# Stepwise mutation of a minibinder against a halobacterial DUF2249 protein

The target was a DUF2249 domain-containing protein from Halobacteria, possibly a single domain of it.

Target sequence: MEPSMLDRTDAPTDRPTDHLDVRSLGPPEPLQRTLERLAELPDETVLLQRNDRVPRFLFPKLDDRGYAYETLERDDDVVTAIWKP

Starting binder sequence: SEANLSKAQRKVMALIEKHMPTIERAANEPEEASESTMEIMSYLKDELKENELKSPKAKKAKRLVKLFMKRKAKLEAKKAAAQ

Computed backbone of the complex, before any changes:
Amino acid sequence: MEPSMLDRTDAPTDRPTDHLDVRSLGPPEPLQRTLERLAELPDETVLLQRNDRVPRFLFPKLDDRGYAYETLERDDDVVTAIWKP
Amino acid sequence: SEANLSKAQRKVMALIEKHMPTIERAANEPEEASESTMEIMSYLKDELKENELKSPKAKKAKRLVKLFMKRKAKLEAKKAAAQ
Repeated sequence: MEPSMLDRTDAPTDRPTDHLDVRSLGPPEPLQRTLERLAELPDETVLLQRNDRVPRFLFPKLDDRGYAYETLERDDDVVTAIWKP
Repeated sequence: SEANLSKAQRKVMALIEKHMPTIERAANEPEEASESTMEIMSYLKDELKENELKSPKAKKAKRLVKLFMKRKAKLEAKKAAAQ
């Protein structure tokens, strides 16, 4: 999970980042763990979630909580950057 | 048989074992499926389509997931038609 991925998104590049890899987890744990982590993080921190698929069930939850997000699909994984605008 | 499974296949089998009662209930009562259940069934639909697993439990899960999706689609079509 490299800083260069943020440059390929609209995510802020001048904020702290935190990383969460959920590829070993099955539903509903990826969604639950992601929301738990966001609730614990300072508002300025960008969360980078690494998953084995696009986290489609997460997006309405992020919308409800006022997060911006952008997903990059890569050959071997899917990364979603999540931040407060 | 389990010794020959990939890491991804073992993850799918573990999820089936953990959630078989939920999978069975969802197939029988699709209108009662929670959001969490929808996430599990959607995941299994994709993984069991991509990975042919030969165990009886995996074959049962595949049948129940297919039944659930068919019944859920029918319920959604009825709901849309009623509006």

All structures and outcomes below were predicted computationally, and none was tested experimentally.

## Step 1. p.Ser42Thr and p.Asp46Tyr

This pair underperformed the starting design in silico by a wide margin. On the binder's second helix, Ser42 had rested against target Phe57, and Asp46 had formed a salt bridge with target Arg53. The variant could not be placed reliably on the target. Either the lost charge or the branched threonine may have been responsible, and the starting design remained the current lead.

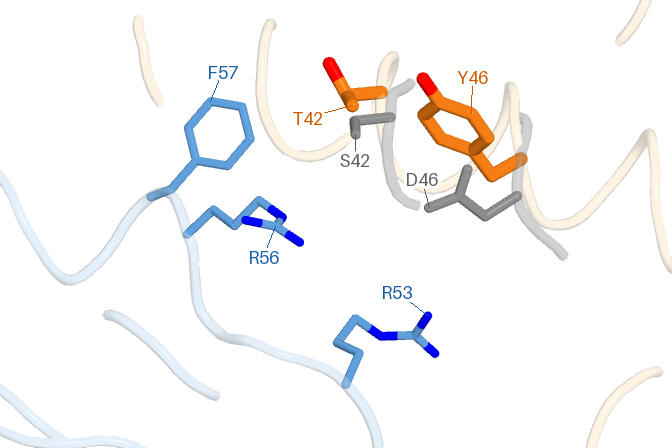
The p.Ser42Thr and p.Asp46Tyr sites, with old side chains in gray, new ones in orange, and target Arg53, Arg56 and Phe57 in blue. Only one of the repeated predictions is pictured each time, with dashes for its possible hydrogen bonds; the text goes by what most predictions agree on, which may be fewer bonds.

## Step 2. p.Leu15Trp and p.Glu35Trp

The double tryptophan variant outperformed the current lead in silico. On the binder's first helix, Trp15 kept leucine's contacts with target Gly26 and Pro27 and added a hydrogen bond to the Pro27 backbone. On the second, Trp35 gave up glutamate's salt bridge with target Lys61, instead lying against target Phe57, Pro60 and Lys61 and hydrogen bonding to the Phe57 backbone.

Binder Lys11 lost its contacts with target Leu25 and Asp52 but gained a hydrogen bond to the target Ser24 backbone. Rings that could both cover nonpolar surface and donate a hydrogen bond plausibly outweighed the lost salt bridges, although their contributions were not separated. Both mutations were carried forward.

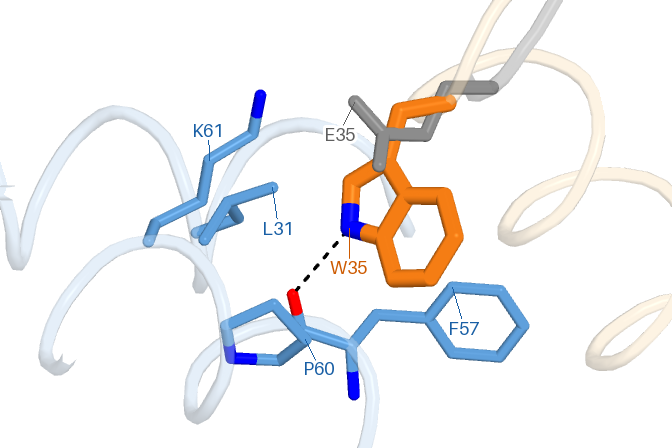
The p.Glu35Trp site with target Leu31, Phe57, Pro60 and Lys61.

## Step 3. p.Trp15Ala and p.Glu39Leu

Together, these mutations greatly underperformed in silico and were discarded. No dependable binding arrangement emerged. Alanine was too small to cover target Gly26 and Pro27 as binder Trp15 had, and its side chain could not hydrogen bond. Leucine removed the charge of Glu39, which had lain against target Pro27 and Phe57 from the binder's second helix. Either change could have unsettled the interface.

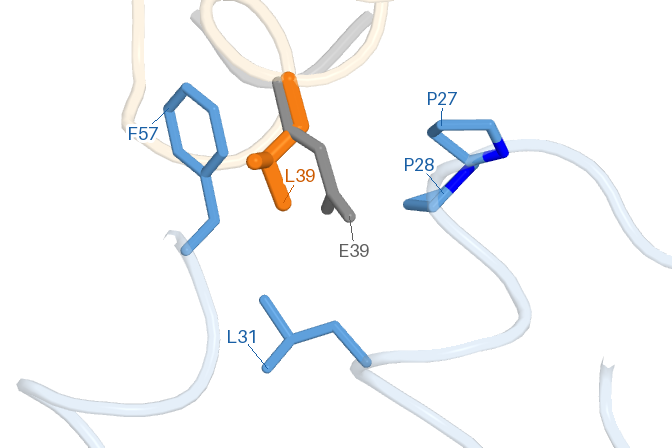
The p.Glu39Leu variant superposed on the earlier design's pose, with target Pro27, Pro28, Leu31 and Phe57.

## Step 4. p.Lys11Thr and p.Glu39Leu

The current lead far outperformed this variant in silico and was retained. Binder Lys11 had touched target Ser24 and hydrogen bonded to the backbone there and at target Arg23, a reach that threonine probably lacked. The variant's position on the target was uncertain, as in step 3, which cast suspicion on the shared p.Glu39Leu without isolating it.

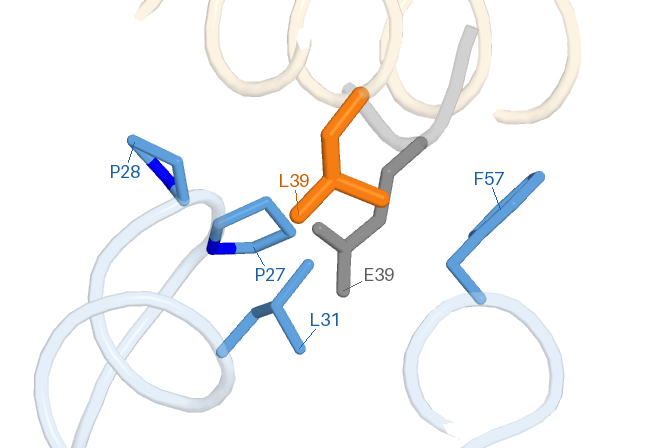
The p.Glu39Leu site with target Pro27, Pro28, Leu31 and Phe57.

## Step 5. p.Trp15Tyr and p.Trp35Tyr

With tyrosine at both positions, the binder outperformed the current lead in silico. Binder Tyr15 preserved tryptophan's contacts with target Gly26 and Pro27, including the hydrogen bond. Binder Tyr35 still met target Phe57 and Lys61 and bonded to the Phe57 backbone, but contacted target Leu31 in place of Pro60.

Binder Glu39 also gained contact with target Leu31, while binder Lys11 lost its hydrogen bond to target Ser24. The smaller rings may have allowed a closer fit while still supplying hydrogen bond donors. Both tyrosines were carried forward.

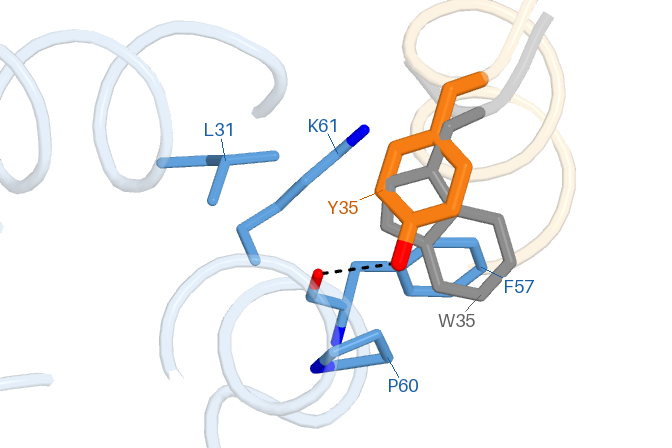
The p.Trp35Tyr site beside target Leu31, Phe57, Pro60 and Lys61.

## Step 6. p.Ile16Leu and p.Tyr35Glu

This variant underperformed severely in silico and was dropped. Binder Glu35 recovered the original salt bridge with target Lys61, at the expense of the ring's packing and its hydrogen bond to target Phe57. Position 16, on the binder's first helix, made no persistent target contact with either side chain. Loss of the tyrosine was therefore the likelier cause, though an effect on the binder's fold was not excluded.

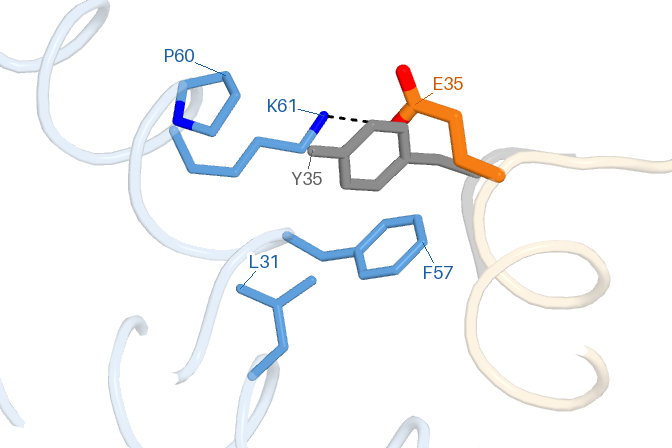
The p.Tyr35Glu site with target Leu31, Phe57, Pro60 and Lys61.

## Step 7. p.Tyr15His and p.Glu39Lys

In silico, the pair heavily underperformed the current lead, which stayed unchanged. The complex was too uncertain for new contacts to be read. Histidine may have been too short to reproduce the bond from binder Tyr15 to the target Pro27 backbone. Lysine reversed the charge where binder Glu39 had fitted among target Pro27, Leu31 and Phe57, perhaps unfavorably for a target face bearing Arg53 and Lys61.

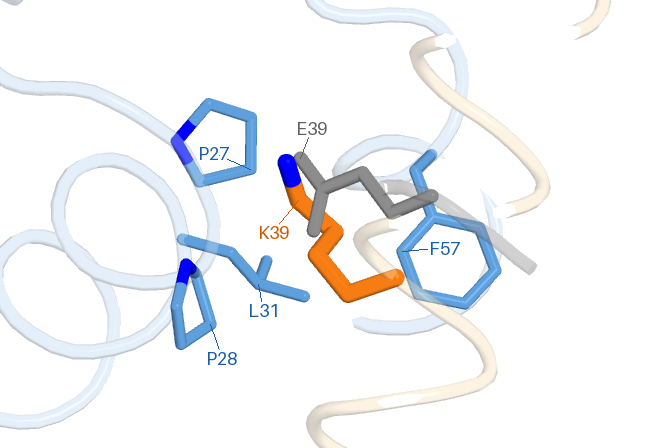
The p.Glu39Lys site with target Pro27, Pro28, Leu31 and Phe57.

## Step 8. p.Met38Tyr and p.Glu47Arg

These mutations roughly matched the current lead in silico and were not adopted. Both lay on the binder's second helix. Tyr38 leaned on target Phe57 as methionine had, whereas Arg47 replaced a salbridge to target Arg53 with a nearby like charge. Either that salt bridge mattered little or the new tyrosine offset its loss.

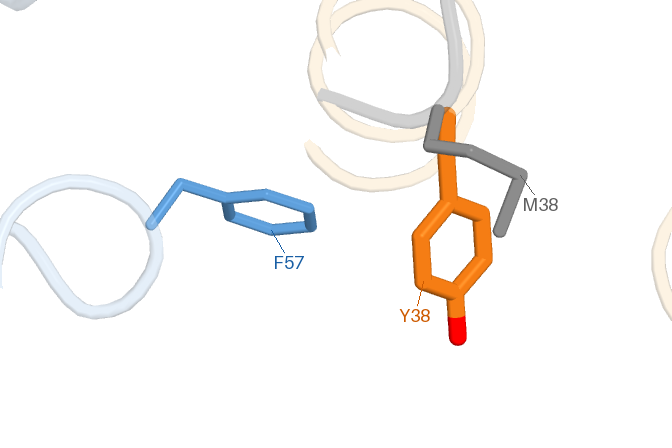
The p.Met38Tyr site beside target Phe57.

## Step 9. p.Tyr35Ala and p.Tyr43Glu

Replacing these two tyrosines gave a variant that underperformed by a large margin in silico, and it was set aside. It had no reliable placement on the target. Alanine removed the ring that had engaged target Leu31, Phe57 and Lys61. Farther along the second helix, binder Tyr43 had lain against target Pro27 and Arg53. Glutamate could in principle have paired with that arginine, but the combined loss of aromatic surface probably dominated.

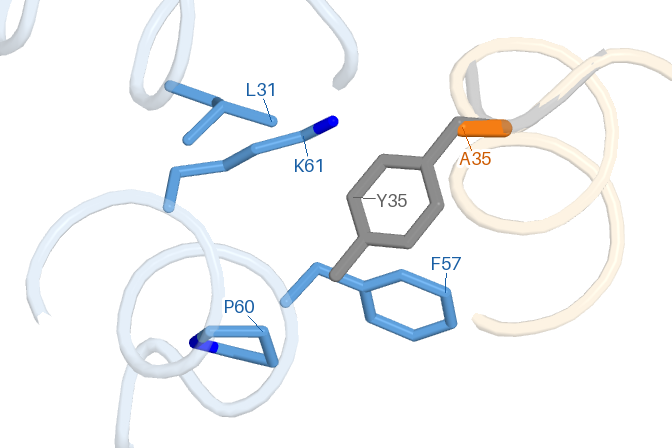
The p.Tyr35Ala variant overlaid on the earlier design's pose, with target Leu31, Phe57, Pro60 and Lys61.

## Step 10. p.Ser42Trp and p.Glu47Asp

The variant greatly underperformed in silico, so neither mutation was kept. Binder Trp42 still touched target Phe57, and binder Asp47 maintained the salt bridge with target Arg53. The contacts thus did not explain the result, although tryptophan's bulk in place of a small serine was one possible cause.

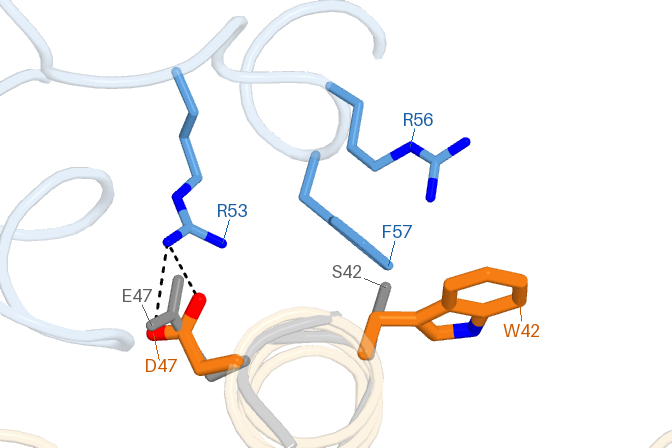
The p.Ser42Trp and p.Glu47Asp sites with target Arg53, Arg56 and Phe57.

## Step 11. p.Lys18Arg and p.Glu39Ala

This combination underperformed sharply in silico and was rejected. Neither lysine nor arginine at position 18, on the binder's first helix, held a steady contact with the target. Binder Ala39 still met target Pro27 and Phe57 but no longer reached Leu31, suggesting that it filled too little of the space between them.

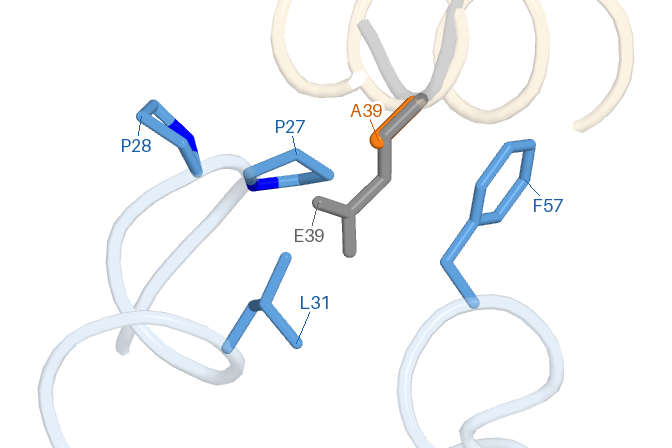
The p.Glu39Ala site with target Pro27, Pro28, Leu31 and Phe57.

## Step 12. p.Tyr35Pro and p.Ser42Asp

The current lead outperformed this pair by far in silico and remained in place. Binder Pro35 only grazed target Phe57, and binder Glu39 lost contact with target Leu31. Binder Asp42 stayed against Phe57 and added a salt bridge with target Arg56. Elsewhere, binder Tyr43 reached target Gly26, and binder Glu47 came near the like charge of target Asp52. The new contacts apparently could not make up for the missing ring, and proline may also have disturbed the helix.

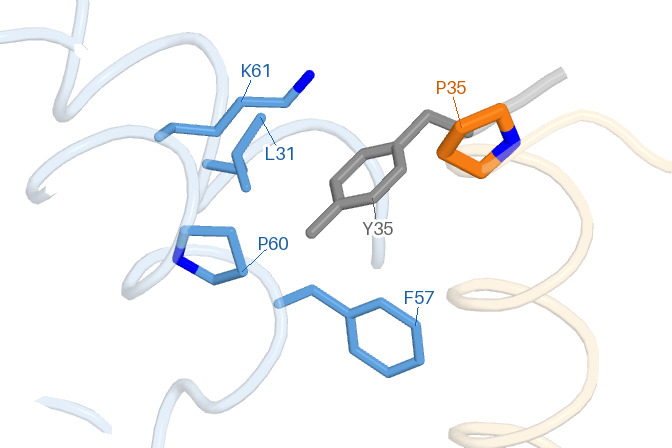
The p.Tyr35Pro site with target Leu31, Phe57, Pro60 and Lys61.

## Step 13. p.Glu39Arg and p.Ile40Met

These adjacent mutations strongly underperformed in silico and were not retained. No well-defined complex was predicted. Arginine put a long, positive side chain where binder Glu39 had met target Pro27, Leu31 and Phe57. Flexible methionine replaced binder Ile40, which had sat against target Pro27 and Pro28. Either could have spoiled the fit around those prolines.

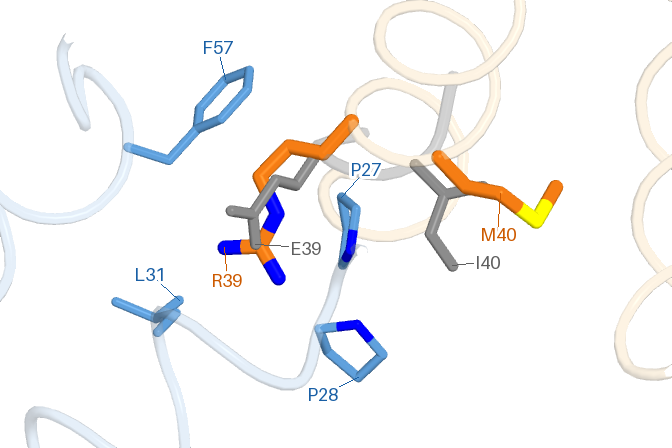
The p.Glu39Arg and p.Ile40Met sites with target Pro27, Pro28, Leu31 and Phe57.

## Step 14. p.Tyr35Phe and p.Ser42Glu

The variant underperformed in silico, though less severely than most, and was not taken forward. Binder Phe35 covered target Leu31, Phe57, Pro60 and Lys61 but had no hydroxyl to bond with the Phe57 backbone. Binder Glu42 kept serine's contact with Phe57. The result was consistent with a role for the lost hydrogen bond, although the larger, charged residue at position 42 could also have contributed.

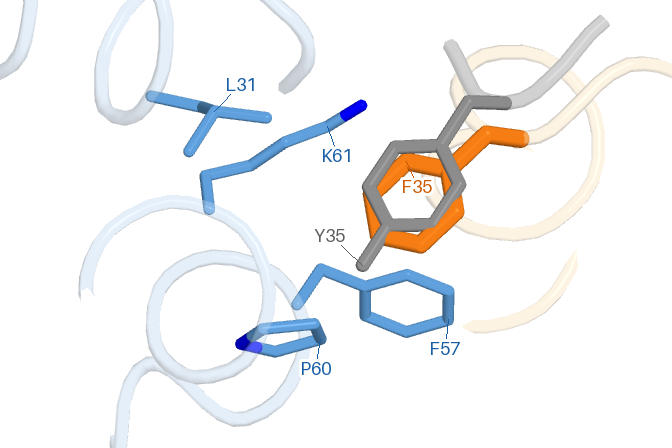
The p.Tyr35Phe site with target Leu31, Phe57, Pro60 and Lys61.

## Step 15. p.His19Tyr and p.Tyr35Pro

By a wide margin, this pair underperformed in silico, leaving the current lead intact. On the binder's first helix, Tyr19 settled against target Pro28, whereas histidine had only brushed Pro27 and Pro28. As in step 12, binder Pro35 scarcely reached target Phe57, binder Glu39 lost target Leu31, and binder Tyr43 gained target Gly26. The repeated pattern pointed to the proline mutation as the probable cause.

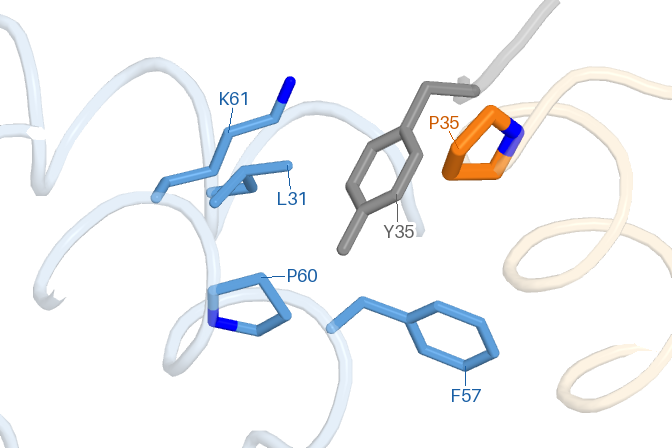
The p.Tyr35Pro site beside target Leu31, Phe57, Pro60 and Lys61.

## Step 16. p.Lys11Met and p.Glu39Gln

The doubly neutralized variant underperformed heavily in silico and was discarded. Binder Met11 lacked lysine's marginal contacts with target Arg23 and Ser24. Binder Gln39 kept target Phe57 but exchanged Pro27 and Leu31 for Pro28. In addition, binder Tyr35 lost target Leu31, and binder Ile40 lost target Pro27. Because glutamine is close to glutamate in size, these shifts suggested that the carboxylate mattered, though p.Lys11Met could not be ruled out.

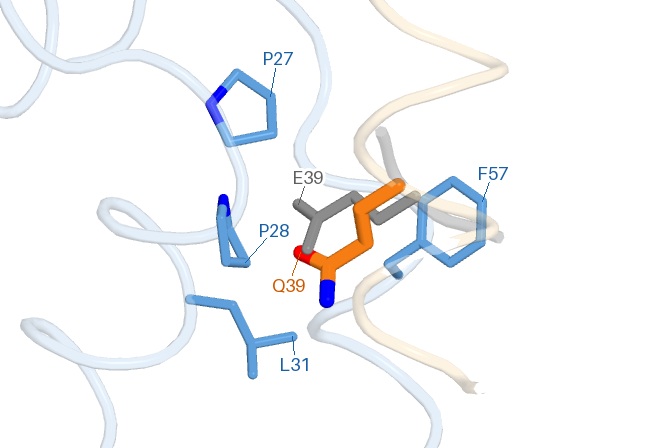
The p.Glu39Gln site with target Pro27, Pro28, Leu31 and Phe57.

## Step 17. p.Lys18Arg and p.Ser42Ile

This pair underperformed the current lead in silico and was not kept. Binder Arg18 formed a salt bridge with target Glu29, where lysine had made no lasting contact. Binder Ile42 touched target Phe57 as serine had, but binder Glu39 lost target Leu31. The bulkier isoleucine may have shifted the helix enough to outweigh the added charge pair.

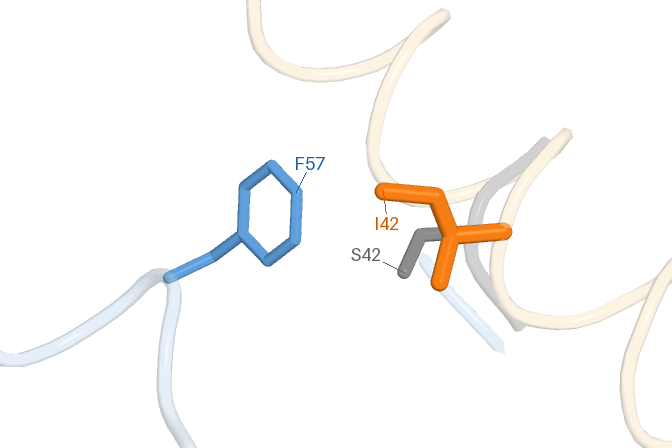
The p.Ser42Ile site beside target Phe57.

## Final design

The best design was that of step 5, which differed from the start by p.Leu15Tyr and p.Glu35Tyr. It far outperformed the starting design in silico, and its interface was predicted with confidence.

Final binder sequence: SEANLSKAQRKVMAYIEKHMPTIERAANEPEEASYSTMEIMSYLKDELKENELKSPKAKKAKRLVKLFMKRKAKLEAKKAAAQ

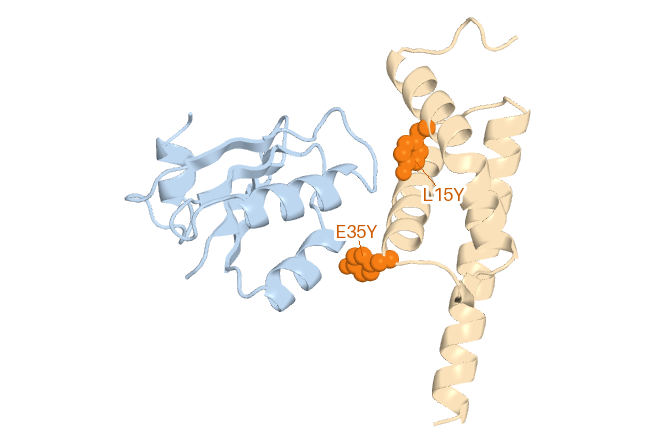
The whole final complex, with the target in pale blue, the binder in pale orange and the side chains that differ from the start as orange spheres.

## What the predictions favored

The predictions favored a binder that covered the target's Gly26–Pro28 loop and the neighboring Leu31 and Phe57. At binder positions 15 and 35, they preferred aromatic side chains able to hydrogen bond to the target backbone, with a tyrosine pair ahead of a tryptophan pair. Variants with glutamate, alanine or proline at position 35 all fared far worse.

Glutamate appeared to suit binder position 39, although it formed no salt bridge. Every variant with leucine, lysine, alanine, arginine or glutamine there greatly underperformed, albeit always alongside a second mutation. With the same caveat, the predictions favored a small serine at position 42, facing target Phe57, over every larger residue tried.

Binder Ser36, Ile40 and Tyr43 completed the cover of the target prolines, though their individual roles were not tested. Binder Met38, against target Phe57, and Glu47, paired with target Arg53, tolerated one joint replacement. Overall, the predictions favored keeping Tyr15, Tyr35, Glu39 and their surrounding packing, and disfavored trading an interface ring for a salt bridge.